Designing a minibinder against a GntR family regulator

The target is a GntR family transcriptional regulator from Micrococcaceae, possibly just one domain of it. The site combines helices, the loop between them, and nearby strands joined by a turn. A computational model supplies all the structures and binding changes here, and none has been measured.

Target sequence: MASTDPHGQPLFRTLAQTIERGIVDGSYPEETQIPSTNEFALHLRINPATANKGINLLVDAGLLYKRRGIGMFVAEGARGRLLAQRTERFAGDYVDPMVAEGQRLGLQREDIVELVSERAVSAGGAVIDAAGEPATTDGRQPAEASVRRSPGAAEAGGMR

Starting binder, 63 residues: MSDEELILFIADAYYEHSQRTGDYDELREVLRHADAAEFAASDEELEENKKVLLEFYEKLKAQ

In silico complex, binder last:
Amino acid sequence: MASTDPHGQPLFRTLAQTIERGIVDGSYPEETQIPSTNEFALHLRINPATANKGINLLVDAGLLYKRRGIGMFVAEGARGRLLAQRTERFAGDYVDPMVAEGQRLGLQREDIVELVSERAVSAGGAVIDAAGEPATTDGRQPAEASVRRSPGAAEAGGMR
Amino acid sequence: MSDEELILFIADAYYEHSQRTGDYDELREVLRHADAAEFAASDEELEENKKVLLEFYEKLKAQ
């Protein structure tokens, strides 16, 4: 059985990212129990050693912890720490690949900036806030993309 | 080999067996005992589940 996913990433990293997304979007609330390594292995059809390696990455990062006799839990503060880490890495993980693809397509810098600006306004952000009332009652504009910090990975929360 | 390494080794062996045969019922039971050992609240619980896992492994080797 292959230890990498179709995109060439090791499966243990794919598992870790899947759990991280669940912590960010609230599927795995802080201080709640999550599936065991073996339950993830069964559900995702990956071998237990691979699942164990992915889980241990998150335990070592302080995002998960084991409670003896009970199971695996999301650590207090995990969501905030994870969001801070993802914000810090935002330029490398997302902006650089986007710019590289744009260059391959022949887009100029100005074209790329314009596309980002237009889509950031119309998209309302990555985090879905389905509230009927738009957050624009506060009049706030989304923060400019910044590699060093963002006011929040959920900057679009409440925006129309 | 630590207990943690042994538990994982047996779980992996059964997972690979199940991938080849398509039979996941026995794997599910093996993984239940692996979890019970991993999160054991006492040394007695740990050793009890280790014994079961070793019996499964001997069964696997015989086939």
């Amino acid at each position: 059985m292959a230890s990498t996913d179709p995109h060439g990433q090791p499966l243990f990293r794919t598992l870790a990212q899947t759990i991280e997304r669940g912590i960010v979007d609230g599927s795995y609330p802080e201080e709640t129990q999550i599936p065991s390594t073996n339950e993830f292995a069964l559900h995702l059809r990956i071998n237990p050693a691979t699942a164990n390696k992915g889980i241990n990455l998150l335990v070592d990062a302080g995002l998960l912890y084991k409670r003896r006799g009970i199971g695996m839990f999301v650590a207090e503060g995990a969501r905030g720490r994870l969001l801070a880490q993802r914000t810090e890495r935002f330029a490398g993980d997302y902006v650089d690949p986007m710019v590289a693809e744009g260059q391959r397509l022949g887009l100029q810098r100005e074209d790329i900036v314009e596309l980002v600006s237009e889509r950031a306004v119309s998209a309302g952000g990555a985090v879905i806030d389905a509230a009927g009332e738009p957050a624009t009652t506060d009049g706030r504009q989304p923060a400019e993309a910044s590699v060093r910090r963002s006011p929040g990975a959920a900057e679009a929360g409440g925006m129309r | 080999m630590s207990d943690e390494e042994l538990i994982l080794f047996i779980a992996d062996a059964y997972y690979e067996h199940s991938q080849r045969t398509g039979d996941y019922d026995e794997l599910r039971e093996v993984l239940r005992h692996a979890d019970a050992a991993e999160f054991a609240a006492s040394d007695e619980e740990l050793e009890e589940n280790k014994k079961v896992l070793l019996e499964f492994y001997e069964k696997l080797k015989a086939q």

The binder's first helix lays L8, A11, D12 and Y15 against the target stretch from R45 to N52. Its second helix meets target S36, N38 and L42, then reaches the strands around K66 to M72. Each step makes one mutation in the parent, the best binder so far, which stays the same unless the mutation improves on it.

What happens when Y24F removes a hydroxyl from the second helix? Predicted affinity hardly moves. The tyrosine only grazes target L42 and the phenylalanine only grazes target R45, so the hydroxyl seems to contribute little. The parent keeps Y24.

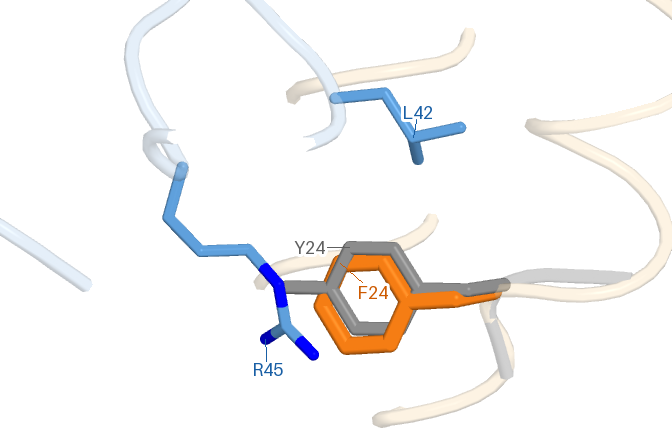
Y24F near target L42 and R45, with the old side chain in gray, the new one in orange and target residues in blue. Here and below, any dashes link polar atoms that lie close in one sampled model; the text goes by what most predictions agree on, which may be fewer bonds.

How does D35N, an acid turned amide, fare? It is expected to reduce affinity. D35 hydrogen-bonds to target S36 and N38 and packs against N38, whereas asparagine keeps only the S36 bond. Removing the negative charge near target E39 apparently does not make up for losing the hold on N38.

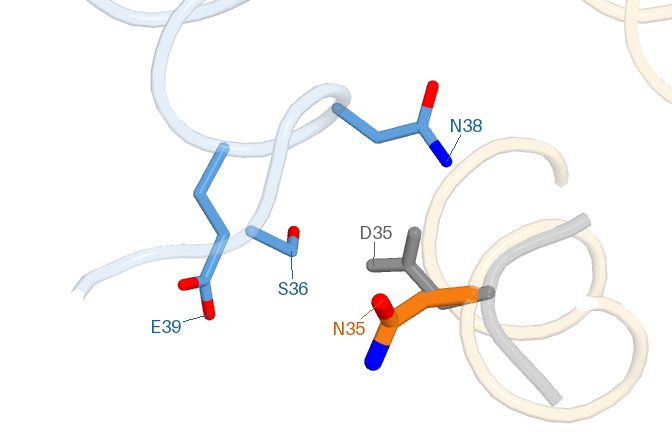
D35N with target S36, N38 and E39.

And A34T, one residue earlier? This is predicted to destabilize the complex. Alanine scarcely reaches target N38, and threonine hydrogen-bonds to it, but binder L8 loses its packing on target A49. The branched side chain may shift how the binder sits, at a cost the new bond does not repay.

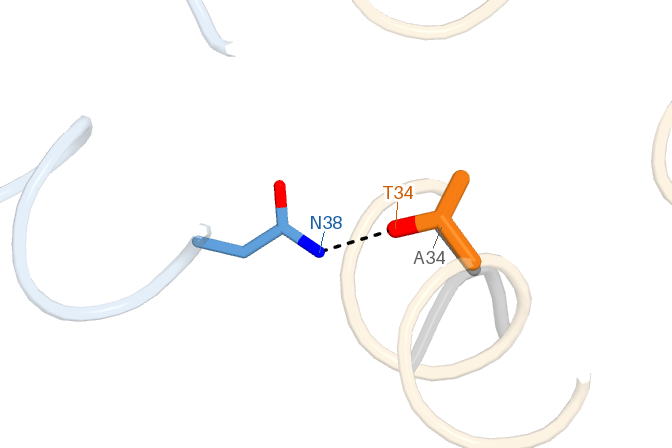
A34T beside target N38.

What does L8M do on the first helix? Affinity is expected to stay about the same, so the parent is retained. Methionine covers target P48, A49 and N52 just as leucine does, suggesting that either greasy side chain serves. Binder E4 gains hydrogen bonds to target N52 and N56, with no clear benefit.

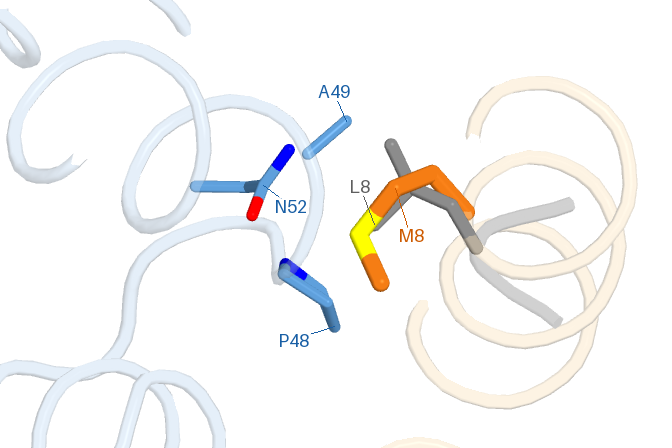
L8M with target P48, A49 and N52.

What follows from F39T, at the end of the second helix? The model predicts reduced affinity. F39 lies against target K66, G71 and M72 while its backbone hydrogen-bonds to that of G69. Threonine preserves the backbone bond but loses the packing, probably because it is too short to lie across the strands.

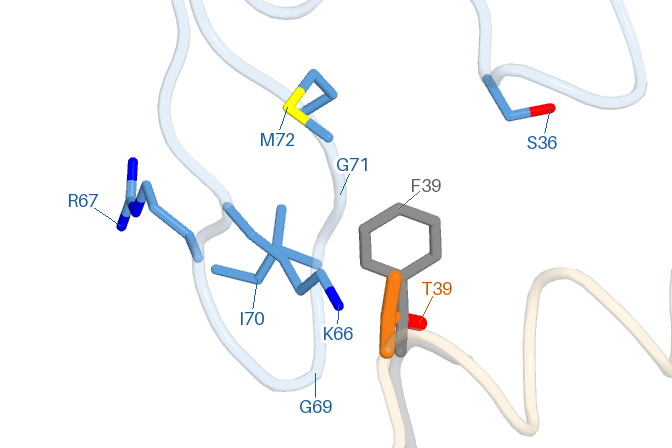
F39T with target K66, G69, G71 and M72.

How about an aromatic ring at position 8, with L8F? It is expected to enhance affinity, and this design becomes the parent. Phenylalanine keeps the contacts with target P48, A49 and N52 and extends to T37. Binder D35 also no longer sits close to the like charge of target E39. Binder E4 bonds to target N52 and N56, but it does so with methionine too, making the ring's wider coverage the likelier explanation.

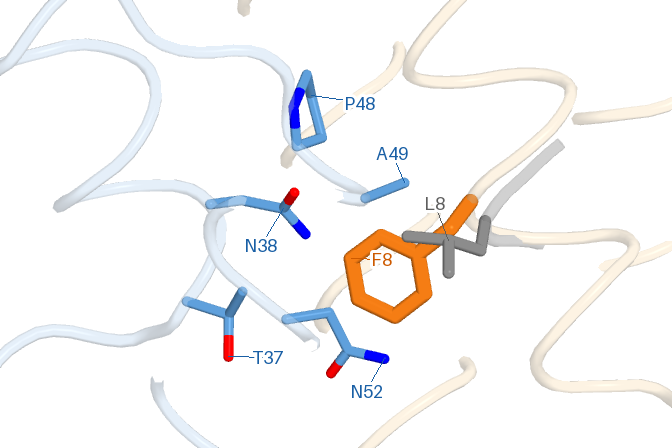
L8F with target T37, P48, A49 and N52.

What does Y15L bring to this new parent? It is predicted to destabilize the complex severely. Y15 packs along target R45, I46, N47 and P48 and hydrogen-bonds to the backbone of R45 and I46. Leucine has no polar group to offer and touches only P48. New contacts from binder E4 to target N52 and binder E38 to target T37 do not compensate.

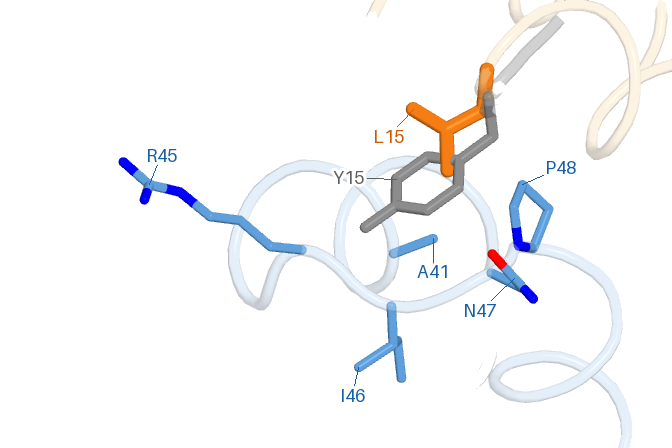
Y15L with target R45, I46, N47 and P48.

And a polar side chain there, with Y15Q? A large drop in affinity is expected. Glutamine keeps the bond to the target I46 backbone and packs on P48, but loses the rest. Taken with leucine, this suggests that the loop needs both of tyrosine's features, a broad ring and a hydrogen-bonding tip.

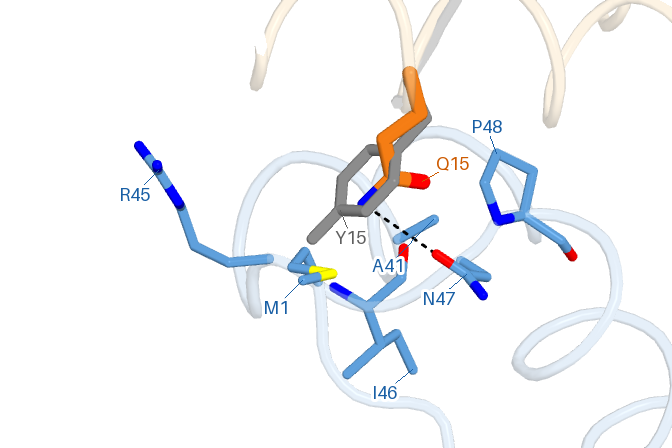
Y15Q with target R45, I46, N47 and P48.

What comes of enlarging a small residue with A11L? Predicted affinity falls sharply. A11 rests against target P48, and with leucine the model finds no reliable bound arrangement. Crowding is a plausible cause, though there are no trustworthy contacts to confirm it.

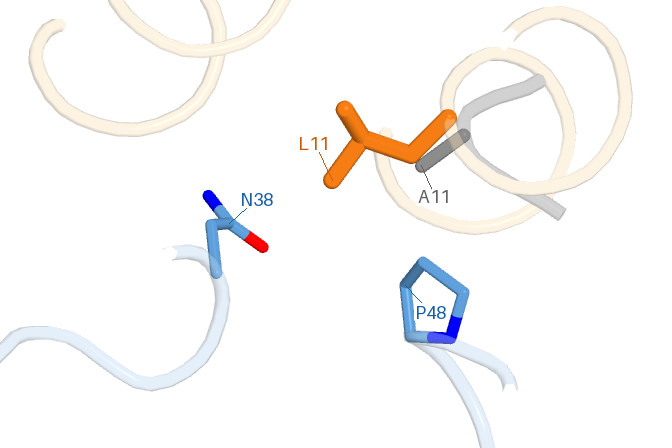
A11L near target N38 and P48.

How does the long, flexible side chain of A11K compare? It is predicted to destabilize the complex, though less than leucine. Lysine still packs on target P48 and hydrogen-bonds to target N38. Despite some other new contacts, binder F8 loses target T37, binder E4 loses both hydrogen bonds, and binder D35 is again close to target E39. An unbranched chain may bend out of a tight space more easily than leucine, while still disturbing its neighbors.

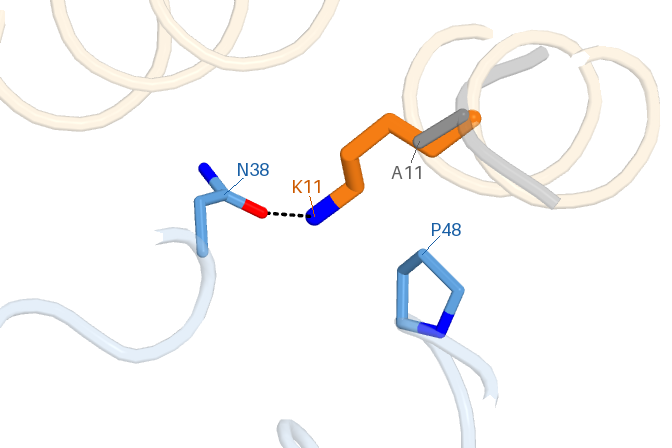
A11K with target N38 and P48.

What if F39E places an acid by the strands? Affinity is expected to fall steeply. Glutamate keeps the backbone bond to target G69 and the contact with G71, but gives up K66 and M72 and forms no salt bridge with that lysine. Binder A40 also loses its backbone bond to target R68. This surface seems to prefer nonpolar cover to a charge.

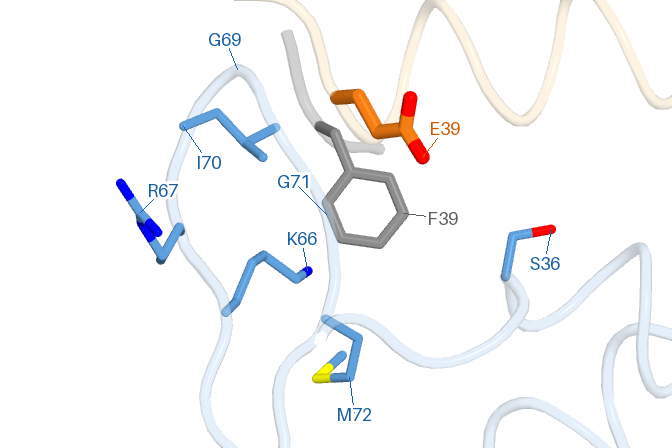
F39E with target K66, G69, G71 and M72.

Where does F8Q take the design? It is predicted to destabilize the complex greatly. Of the ring's partners, target T37, P48, A49 and N52, glutamine keeps only A49. Binder E4 loses its hydrogen bonds, and binder Y15 loses its bond to target I46, although binder Y24 now packs on target R45. Nonpolar packing at position 8 may help seat the whole helix.

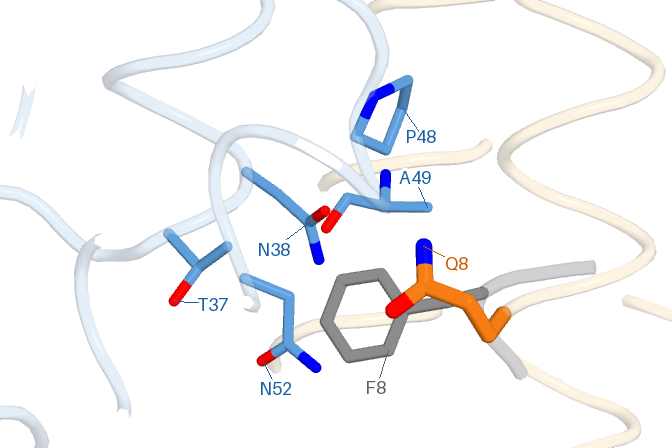
F8Q with target T37, P48, A49 and N52.

What is the effect of neutralizing an aspartate with D12N? Lower affinity is expected. D12 hydrogen-bonds to the backbone of target A49, near the start of a helix, where exposed NH groups generally welcome a carboxylate. Asparagine packs on target N47 and A49 without making that bond, and binder F8 slips off A49. The lost bond probably accounts for much of the cost.

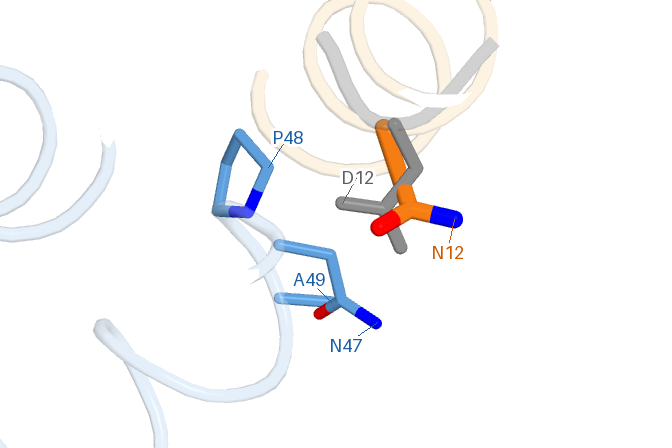
D12N with target N47, P48 and A49.

And the same exchange in the third helix, D43N? It leaves predicted affinity essentially unchanged. Neither side chain keeps a lasting contact with the target, so this charge appears to matter little. The parent retains D43.

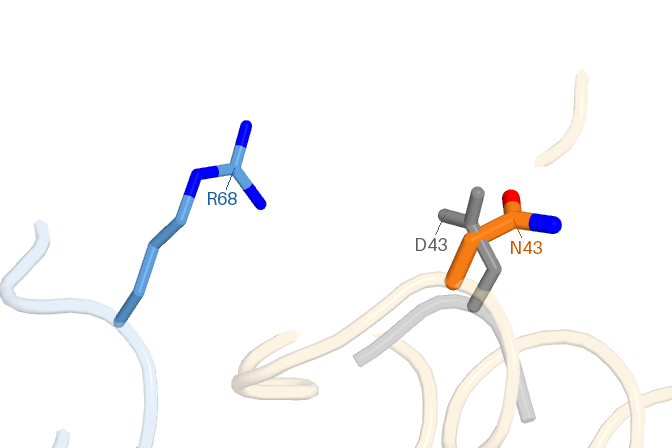
D43N with target R68.

What does L27N do in the second helix? It is predicted to destabilize the complex. In this parent, leucine only brushes target L42, and asparagine makes no persistent contact. So small a change explains the result poorly, and leucine may also support the binder's own fold.

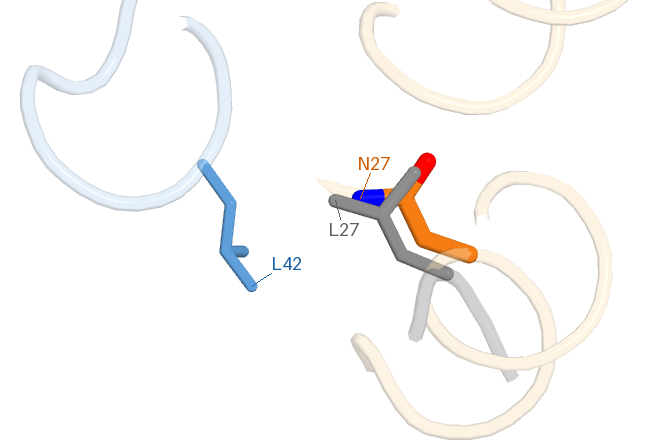
L27N near target L42.

How does D12E, the same charge on a longer arm, perform? It is expected to reduce affinity considerably. Glutamate packs on target N47 and A49 and hydrogen-bonds to N47, but misses the A49 backbone. Both replacements for D12 lose that bond, which suggests that length and charge matter together. The contacts do not show why glutamate is the costlier one.

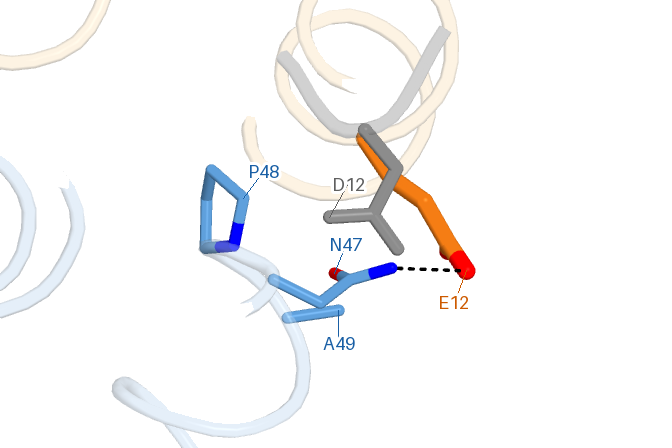
D12E with target N47, P48 and A49.

What about A41G, in the loop after the second helix? The predicted stability of the complex is about the same, and alanine stays. The backbone of A41 hydrogen-bonds to target R68, while glycine only skims R68 and G69. That bond seems dispensable.

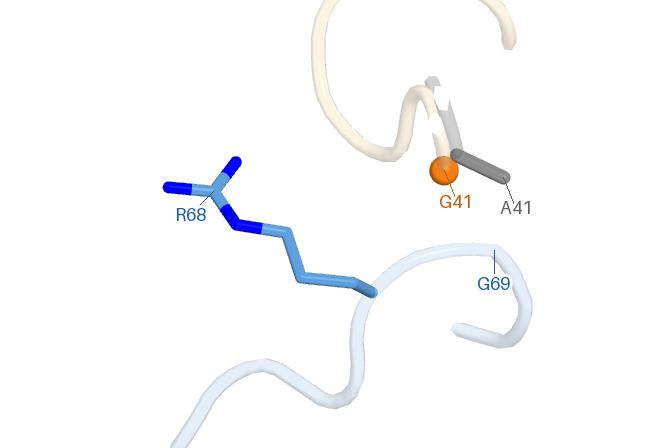
A41G with target R68 and G69.

What results from a short amide at position 8, with F8N? A major loss of affinity is predicted. Asparagine holds none of the ring's contacts with target T37, P48, A49 and N52, and binder E4 loses its bond to target N56. As with glutamine, a polar side chain appears ill suited to this patch.

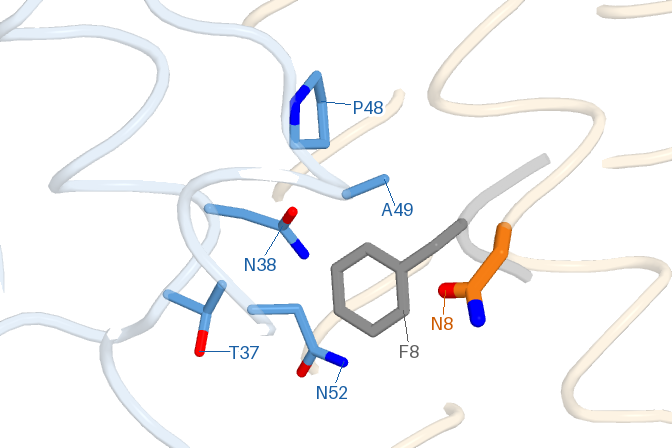
F8N with target T37, P48, A49 and N52.

How does F39M, a flexible chain in place of a ring, turn out? It is predicted to stabilize the complex and is carried forward. Methionine keeps the packing on target K66 and G71 and the backbone bond to G69, but loses M72. Along the same helix, binder L31 gains packing on target P48, D35 bonds to the backbone of target N38, and E38 bonds to target T37, while on the first helix Y15 stops packing on target R45. Methionine may supply the nonpolar reach that threonine and glutamate lack while letting the second helix settle better than the ring does.

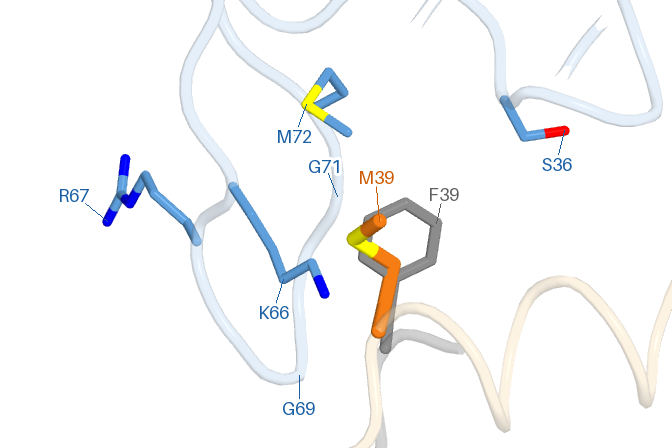
F39M with target K66, G69, G71 and M72.

The best design overall is L8F/F39M. It is expected to have much higher affinity than the starting binder, and its interface is modelled with confidence.

Final sequence: MSDEELIFFIADAYYEHSQRTGDYDELREVLRHADAAEMAASDEELEENKKVLLEFYEKLKAQ

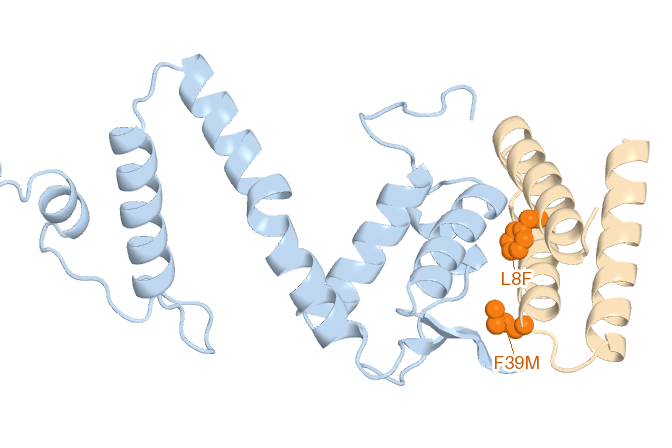
The final complex, with the target in pale blue, the binder in pale orange and the side chains that differ from the start as orange spheres.

What, then, does this target want? The predictions favor a first helix fitted closely around target P48. Binder position 8 needs a large nonpolar side chain, with phenylalanine the best of those tried, and position 11 does best as a small alanine. Aspartate at 12 reaches the target A49 backbone, and tyrosine at 15 both covers the R45 to P48 stretch and bonds to its backbone. On the second helix, the predictions favor leucine at 27, alanine at 34, aspartate at 35 for target S36 and N38, and methionine at 39 against target K66 and G71. Positions 24, 41 and 43 tolerate the modest changes tried.

The predictions argue against polar amides at 8, bulk at 11, giving up the tyrosine at 15, neutralizing either interface aspartate, lengthening the one at 12, and a short polar or acidic residue at 39. An added hydrogen bond is not enough to improve predicted affinity, especially when it comes at the cost of contacts already in place.